# Mutating a minibinder against a Streptomyces Tyr recombinase domain-containing protein

The target is a Tyr recombinase domain-containing protein from Streptomyces.

Target sequence: MSQVNALLAHMLFSGRPLAENQIAALWRLDFSLREKTFWKMLYESAARADEVLCLNVEDLYPQDKRGKITAKGGATEWIHWQSGTAQLLPRLIARRTRGPLFLTDRKAPAGTATLDVCEETSRARLFYRRGEEIFEESTRLLANPLARPEDVEDLAG

Starting minibinder: QSRLEQFLALLESKNKAAVQKFFLRLHERMRKRREERRRNGPTPASEAEAEEDEEVLDLFMEFLA

This is the structural model for those sequences.
Amino acid sequence: MSQVNALLAHMLFSGRPLAENQIAALWRLDFSLREKTFWKMLYESAARADEVLCLNVEDLYPQDKRGKITAKGGATEWIHWQSGTAQLLPRLIARRTRGPLFLTDRKAPAGTATLDVCEETSRARLFYRRGEEIFEESTRLLANPLARPEDVEDLAG
Amino acid sequence: QSRLEQFLALLESKNKAAVQKFFLRLHERMRKRREERRRNGPTPASEAEAEEDEEVLDLFMEFLA
Repeated sequence: MSQVNALLAHMLFSGRPLAENQIAALWRLDFSLREKTFWKMLYESAARADEVLCLNVEDLYPQDKRGKITAKGGATEWIHWQSGTAQLLPRLIARRTRGPLFLTDRKAPAGTATLDVCEETSRARLFYRRGEEIFEESTRLLANPLARPEDVEDLAG
Repeated sequence: QSRLEQFLALLESKNKAAVQKFFLRLHERMRKRREERRRNGPTPASEAEAEEDEEVLDLFMEFLA
């Protein structure tokens, strides 16, 4: 870890000194592009996790830093983000033009609703499991709860 | 143990899933607190907890930068 990166991390704590091992631990976590984008968007928008996961590529307006979702009851709602998310979105989307913004690492199981499948990659929408158990078992917990058994068995192989 | 100390202890475990679960809980707690503040008004205790939670979230966001 570079000395510059360590100093930047220290400065972020606003007068709360960190032990050197704590700074090193921060730099050892390796978050994926999907994870970084999800967390930045959640933080910057203050939206619910399930709202962020419901975003579709075709409903994003990246130049305006906002995306459209359909709320409960059918009303249109907007998720607004800031520069942190905006910097990551092009890489996350890559060449995709439609479908869920946040995708699983695996192909969608048979019977998955068309709106929850990316046609270009055959991967499914990442789902938020209710309560406080998100990312606990990253591939399993982010999958649709109704698809849990086949996803778990595939991962165990 | 403060929210920051809890977060730093999780980092030493190097368990990324536990760290992310911790931040999801923090995020949802702050959202719920904001709704309760609108409904019932702020209290000194709820404002102090909000400051602790926000400090940890800011740290996480800077780390992700």

All structures and binding effects described here come from prediction, not measurement.

## Ala65→Gln

The binder's last residue, Ala65, grazes target Lys40. Would glutamine give a firmer predicted hold?

Yes, and this becomes the parent sequence. Gln65 brushes target Lys36 and Lys40, while binder Leu4 gains contact with target Met11. A polar end may suit the lysines, though such light contacts explain little.

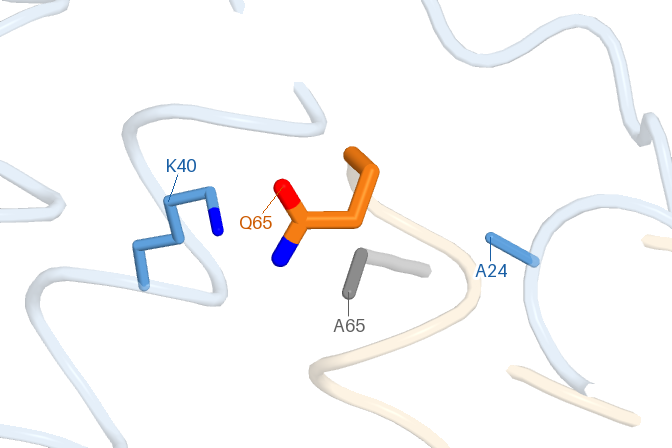
Ala65→Gln near target Ala24 and Lys40, with the old side chain gray, the new one orange and target residues blue. Only one of the repeated predictions is pictured each time, with dashes for its possible hydrogen bonds; the discussion ignores those that don't recur across predictions.

## His27→Asn

His27, in binder helix 2, rests against target Leu42 and Ala46 and hydrogen-bonds to Ala47's backbone. Does asparagine cost anything?

Yes, predicted binding falls, so the parent sequence stays. Asn27 only skims target Leu42 and Tyr43, probably too short to replace the ring's packing and hydrogen bond.

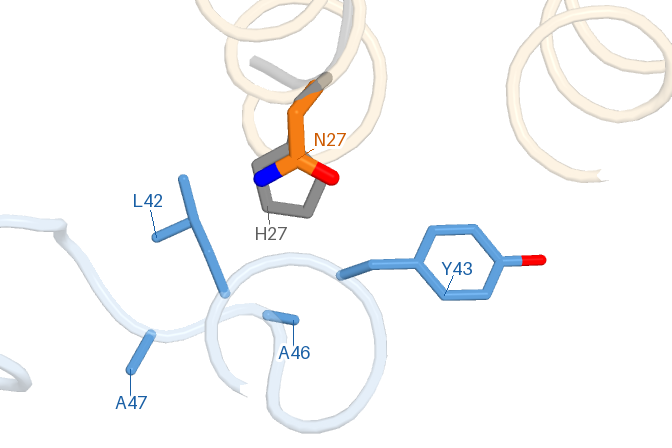
His27→Asn beside target Leu42, Tyr43, Ala46 and Ala47.

## Gln20→Lys

Gln20, in helix 2, lies against target Phe31 and Trp39, hydrogen-bonding to the latter. Should lysine be avoided?

Yes, expected binding drops sharply, and the binder cannot be placed reliably. A positive charge is probably costly to bury among these aromatic rings.

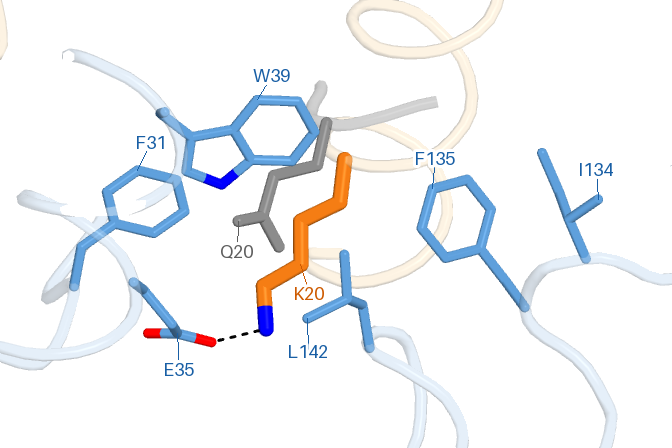
Gln20→Lys among target Phe31, Glu35, Trp39 and Phe135.

## Lys14→Tyr + His27→Ser

Binder loop residue Lys14 has no lasting target contact, whereas His27 engages target Leu42, Ala46 and Ala47. Tyrosine and serine here: keep or toss?

Toss; predicted binding is far worse, with no dependable complex. The asparagine result makes losing His27 a plausible cause, but Tyr14 may contribute.

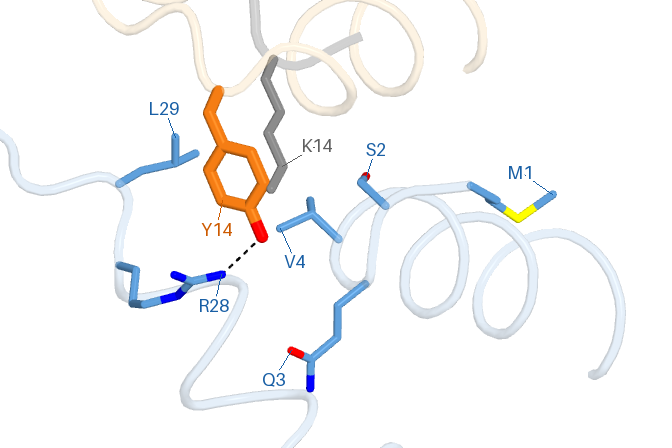
Lys14→Tyr near target Gln3, Arg28 and Leu29.

## Phe23→Met + Leu64→Val

Phe23 in helix 2 and Leu64 in helix 3 both touch target Trp39, and Leu64 also meets target Phe31. Would methionine and valine hold more firmly?

Yes, much more firmly in the prediction, and both enter the parent sequence. They preserve those contacts, Val64 adds target Lys36, and binder Glu12 gains a hydrogen bond to target Asn21. Flexible methionine and compact valine may fit better around Trp39, but neither can be credited alone.

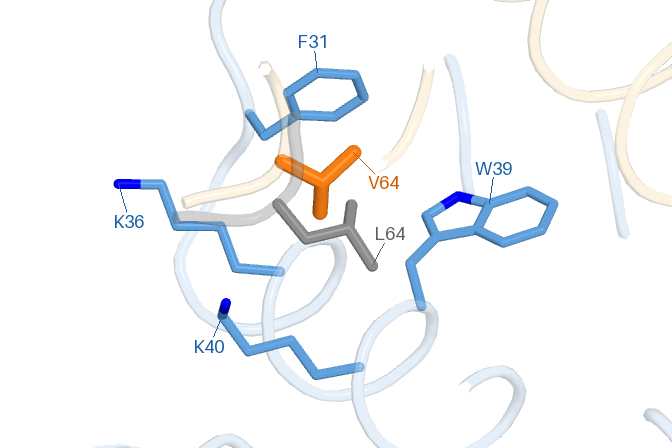
Leu64→Val beside target Phe31, Lys36 and Trp39.

## Lys21→Arg

Lys21, in helix 2, forms a salt bridge with target Glu136. Is there a price for arginine?

No, modelled binding holds, though the mutation is not adopted. The binder shifts and Arg21 finds no stable partner, suggesting that the bridge contributes little.

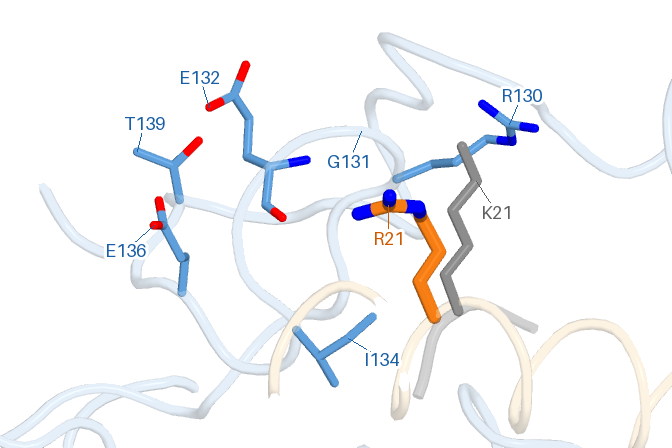
Lys21→Arg near target Glu132, Ile134 and Glu136.

## Lys16→Tyr + Gln65→Leu

Lys16, in helix 2, pairs with target Glu35, lies against Phe31 and hydrogen-bonds to Asp30's backbone. The binder's terminal Gln65 brushes target Gln3, Lys36 and Lys40. Should tyrosine and leucine be avoided here?

Yes, predicted binding plunges and no credible arrangement emerges. Tyrosine cannot replace lysine's salt bridge, a likely cause, although this step does not separate the mutations.

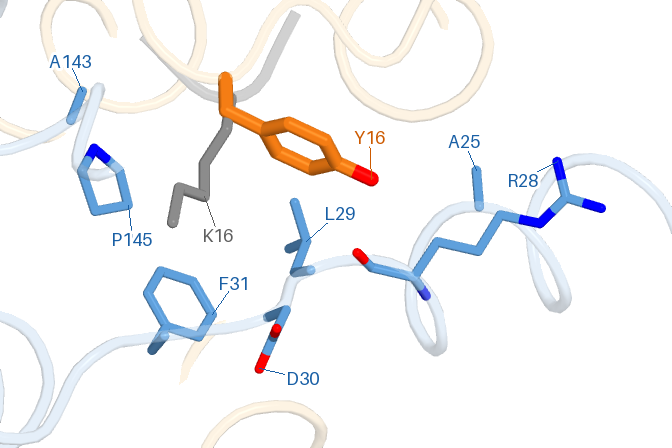
Lys16→Tyr laid onto the earlier design's pose, near target Leu29, Asp30 and Phe31.

## Leu24→Asp + Val64→Phe

Leu24, in helix 2, nestles against target Phe38, Trp39 and Phe135; Val64, in helix 3, meets target Phe31, Lys36 and Trp39. Aspartate and phenylalanine: keep or toss?

Toss; computed binding worsens greatly, leaving the binder's placement uncertain. Aspartate may bury a charge and phenylalanine may crowd its site, and either could be responsible.

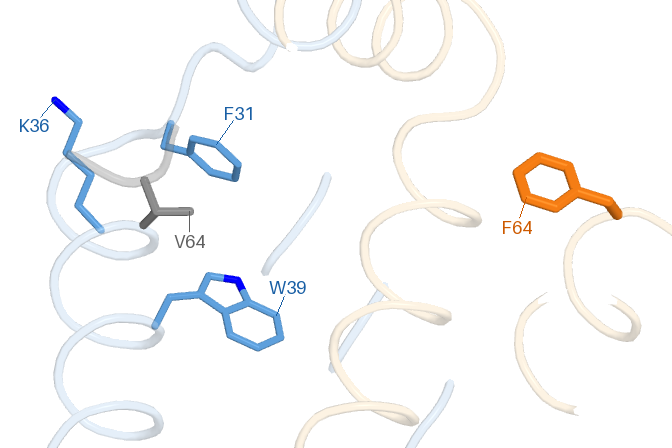
Val64→Phe laid onto the earlier design's pose, beside target Phe31, Lys36 and Trp39.

## Glu62→Asp + Gln65→Glu

Glu62, in helix 3, touches target Ala6 and hydrogen-bonds through its own backbone to target Gln3. Binder Gln65 skims target Gln3, Lys36 and Lys40. Would aspartate and glutamate tighten the hold?

No, the predicted hold is similar, and the parent sequence stays. Asp62 still touches Ala6, while Glu65 only grazes target Ser2 and the lysines, perhaps too loosely for its charge to help.

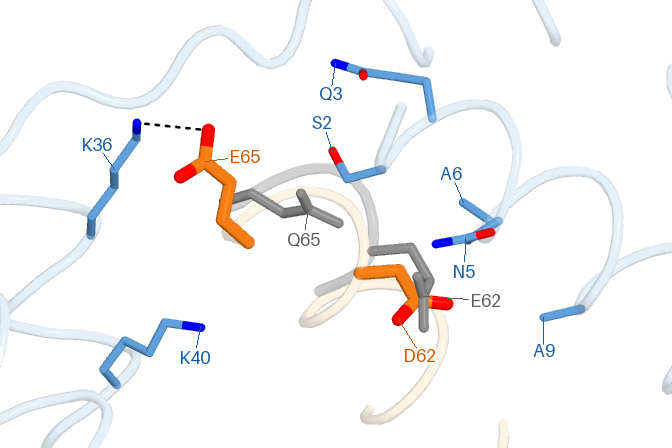
Glu62→Asp + Gln65→Glu near target Gln3, Ala6, Lys36 and Lys40.

## Leu11→Phe + Phe63→Ile

Leu11, in helix 1, contacts target Leu26 and Leu29; Phe63, in helix 3, contacts target Gln3 and Leu26. Do phenylalanine and isoleucine cost any binding?

No cost is predicted, but neither is carried forward. The binder shifts, Phe11 keeps both leucines, and Ile63 lightly meets target Leu26 and Phe31. This patch seems to accept different hydrophobic shapes, though opposing effects could cancel.

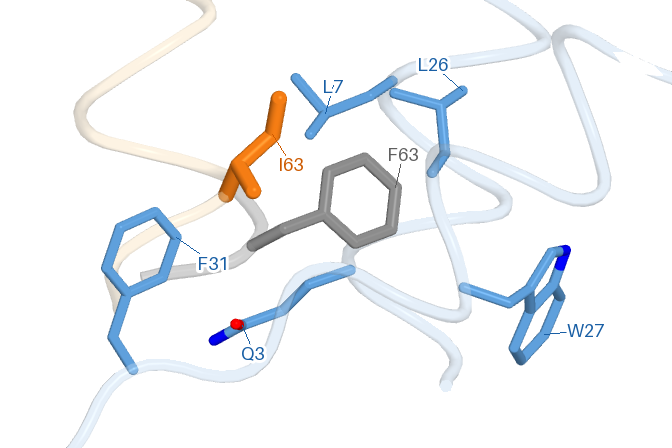
Phe63→Ile near target Leu26, Trp27 and Phe31.

## Glu62→Gln + Gln65→Glu

Near the binder's end, Glu62 meets target Gln3 and Ala6, and Gln65 grazes target Gln3, Lys36 and Lys40. Should this exchange of acid and amide be avoided?

Not necessarily; it is predicted to be neutral, and the parent sequence stands. The binder shifts, Gln62 loses its contacts, and Glu65 touches the target only lightly. Glu62's contacts appear dispensable.

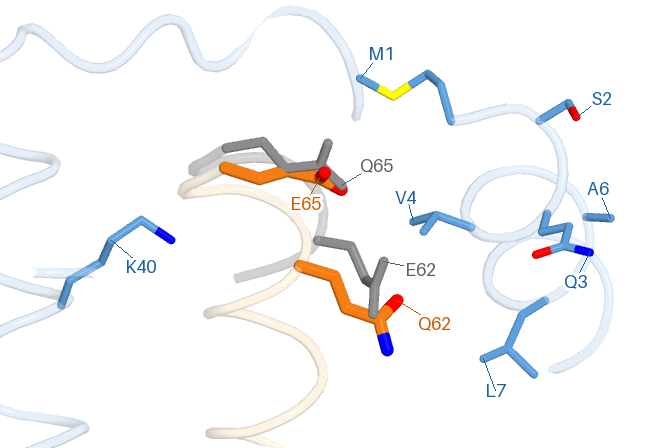
Glu62→Gln + Gln65→Glu near target Gln3, Val4, Ala6 and Lys40.

## Leu57→Trp

Leu57, in helix 3, leans on target Tyr43. Tryptophan: keep or toss?

Either; expected binding hardly changes, so leucine stays. Trp57 reaches target Trp39 as well as Tyr43, but binder Leu8 and Glu12 lose contacts with target Gln22 and Asn21, possibly offsetting the larger ring's packing.

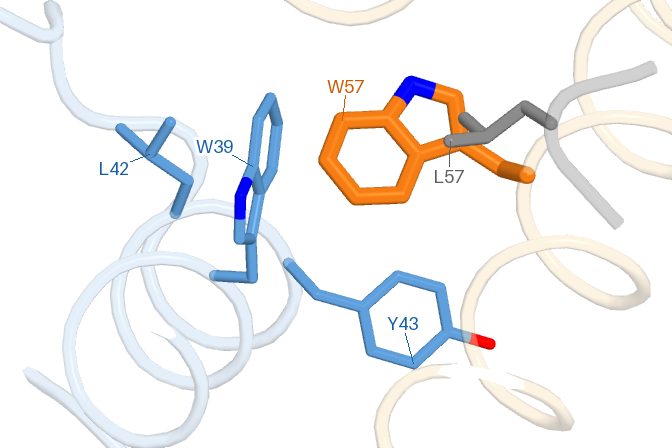
Leu57→Trp beside target Trp39, Leu42 and Tyr43.

## Phe7→His

Phe7, in helix 1, has no consistent target partner. Would histidine give a firmer hold?

No, the modelled hold weakens, and phenylalanine stays. His7 reaches target Leu155, but the binder shifts and helix 1 loses contacts with target Leu18, Gln22 and Leu26. The more hydrophobic phenylalanine may help seat this helix.

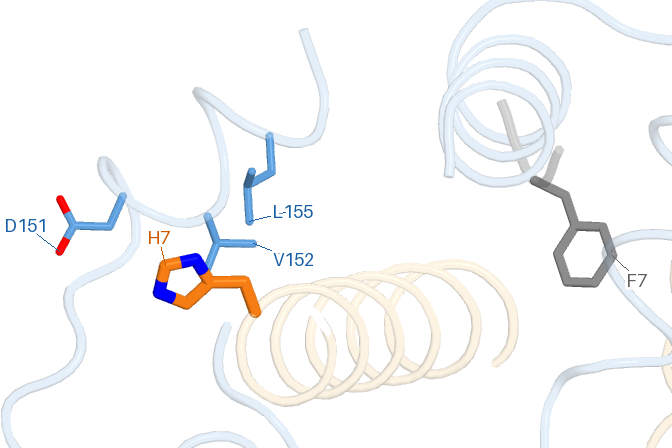
Phe7→His near target Asp151, Val152 and Leu155, with the old binder laid onto the new pose.

## Arg25→Lys + Arg34→Ile

In helix 2, Arg25 makes no persistent target contact and Arg34 just reaches target Ala46. Do lysine and isoleucine cost anything?

No, computed binding holds, and the parent sequence is unchanged. Neither new residue engages the target steadily, which may explain the tolerance. A new salt bridge from binder Glu5 to target Arg16 brings no evident gain.

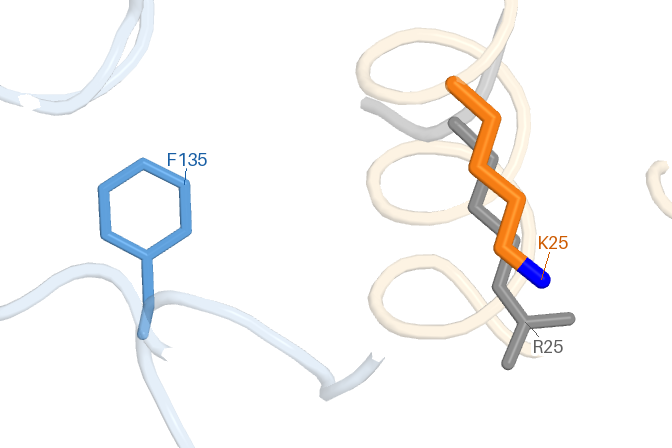
Arg25→Lys near target Phe135.

## Lys16→Tyr

Lys16 ties helix 2 to target Asp30, Phe31 and Glu35. Should tyrosine be avoided when it is the only mutation?

Yes, predicted binding falls steeply. The binder sits differently, and Tyr16 has no lasting target contact. This mutation is thus damaging by itself, probably because a bulky, neutral ring cannot pair with Glu35 as lysine does.

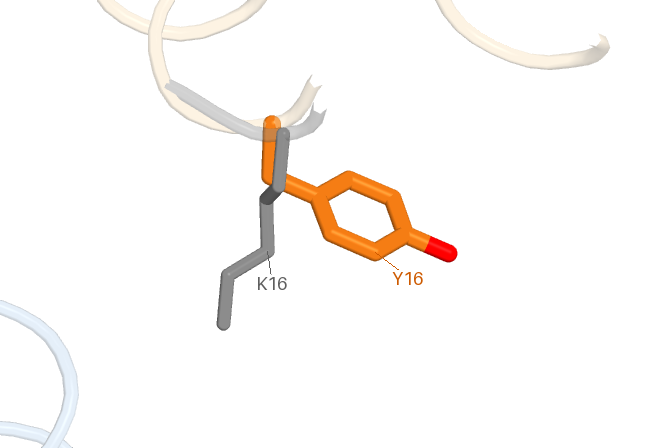
Lys16→Tyr with the old binder laid onto the new pose and no target residue close enough to draw.

## Lys14→Gly + Glu62→Ala

The binder's loop residue Lys14 now sits near the like charge of target Arg28, while Glu62 in helix 3 meets target Gln3 and Ala6. Glycine and alanine: keep or toss?

Keep; predicted binding improves, giving a new parent sequence. Gly14 has no regular target partner, and Ala62 brushes target Val4 and Leu7. The binder shifts, bringing its Leu4, Leu11 and Glu55 against target Met11, Ala25 and Arg16, respectively. Reduced charge repulsion and a small nonpolar residue near Val4 and Leu7 could each help, but their effects are not separated.

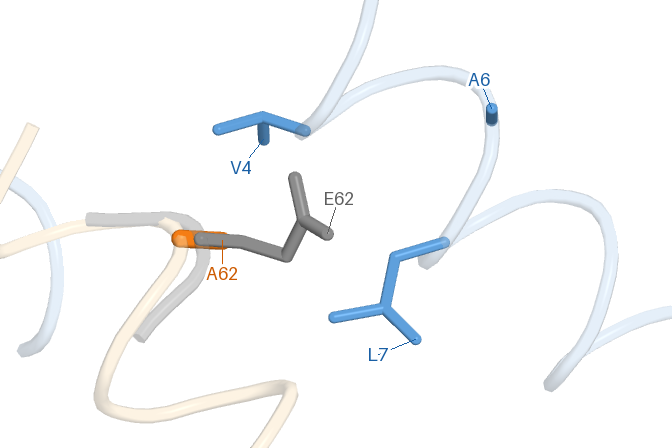
Glu62→Ala beside target Val4, Ala6 and Leu7.

## Gln20→Met

Gln20, in helix 2, now touches target Phe31, Trp39 and Phe135 and hydrogen-bonds to Glu35 and Trp39. Would methionine hold more firmly?

No, about as firmly in the prediction, so glutamine stays. Met20 keeps the Phe31 and Trp39 contacts without either hydrogen bond. Set beside the lysine result, this suggests that uncharged packing matters more here than those bonds.

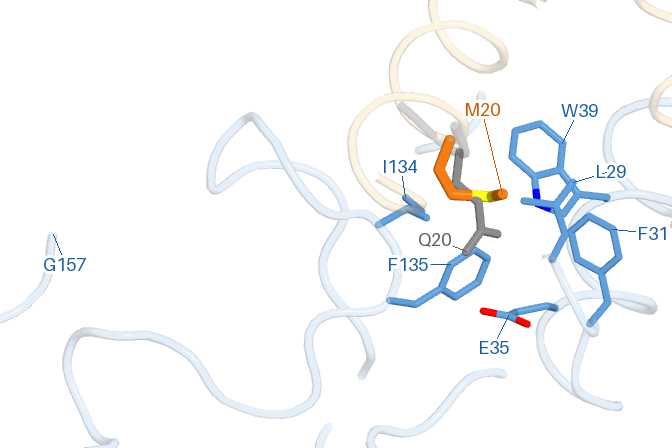
Gln20→Met among target Phe31, Glu35, Trp39 and Phe135.

## Arg34→Tyr

Arg34, in helix 2, makes glancing contact with target Ala46. Does tyrosine carry a cost?

Yes, expected binding declines, and arginine stays. Tyr34 finds no stable partner, the binder shifts, and helix 1 loses contacts with target Met11, Ala25 and Leu26. The local contacts do not explain this distant effect.

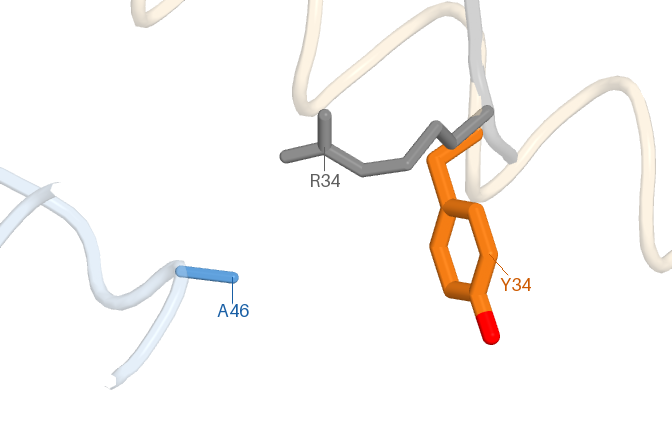
Arg34→Tyr near target Ala46.

## What this target wants from a binder

The best design carries Lys14→Gly + Phe23→Met + Glu62→Ala + Leu64→Val + Ala65→Gln. Its interface is confidently modelled, and it is predicted to bind far better than the starting design.

Final sequence: QSRLEQFLALLESGNKAAVQKFMLRLHERMRKRREERRRNGPTPASEAEAEEDEEVLDLFMAFVQ

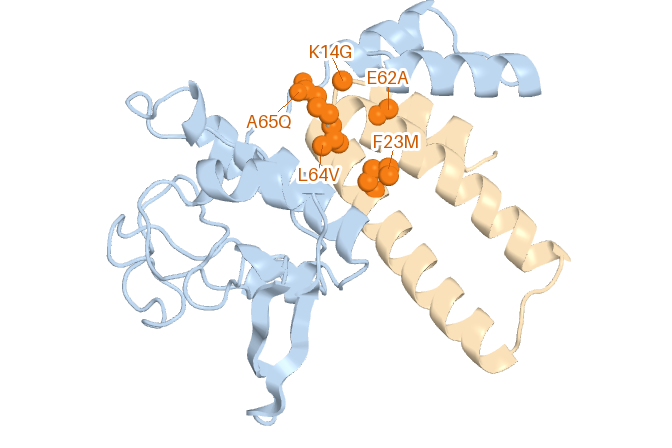
The final complex, with the target pale blue, the binder pale orange and side chains that differ from the start as orange spheres.

The predictions favor a largely hydrophobic cover over target Phe31 and Trp39, supplied by binder Gln20, Met23, Leu24, Phe60, Met61 and Val64. Methionine at 23 with valine at 64 gives the largest predicted gain, and position 20 accepts uncharged glutamine or methionine. Two polar anchors flank this cover: lysine at 16, pairing with target Glu35, and histidine at 27, fitting against target Leu42 and Ala46 while bonding to Ala47's backbone.

Binder Phe7, Leu8, Leu11, Leu59 and Phe63 cover a second hydrophobic patch around target Leu18 and Leu26. At the margins, the predictions favor glycine at 14 together with alanine at 62, and glutamine over alanine at 65.

They argue against tyrosine at 16 or 34, lysine at 20, histidine at 7, shorter polar residues at 27, and aspartate at 24 combined with phenylalanine at 64.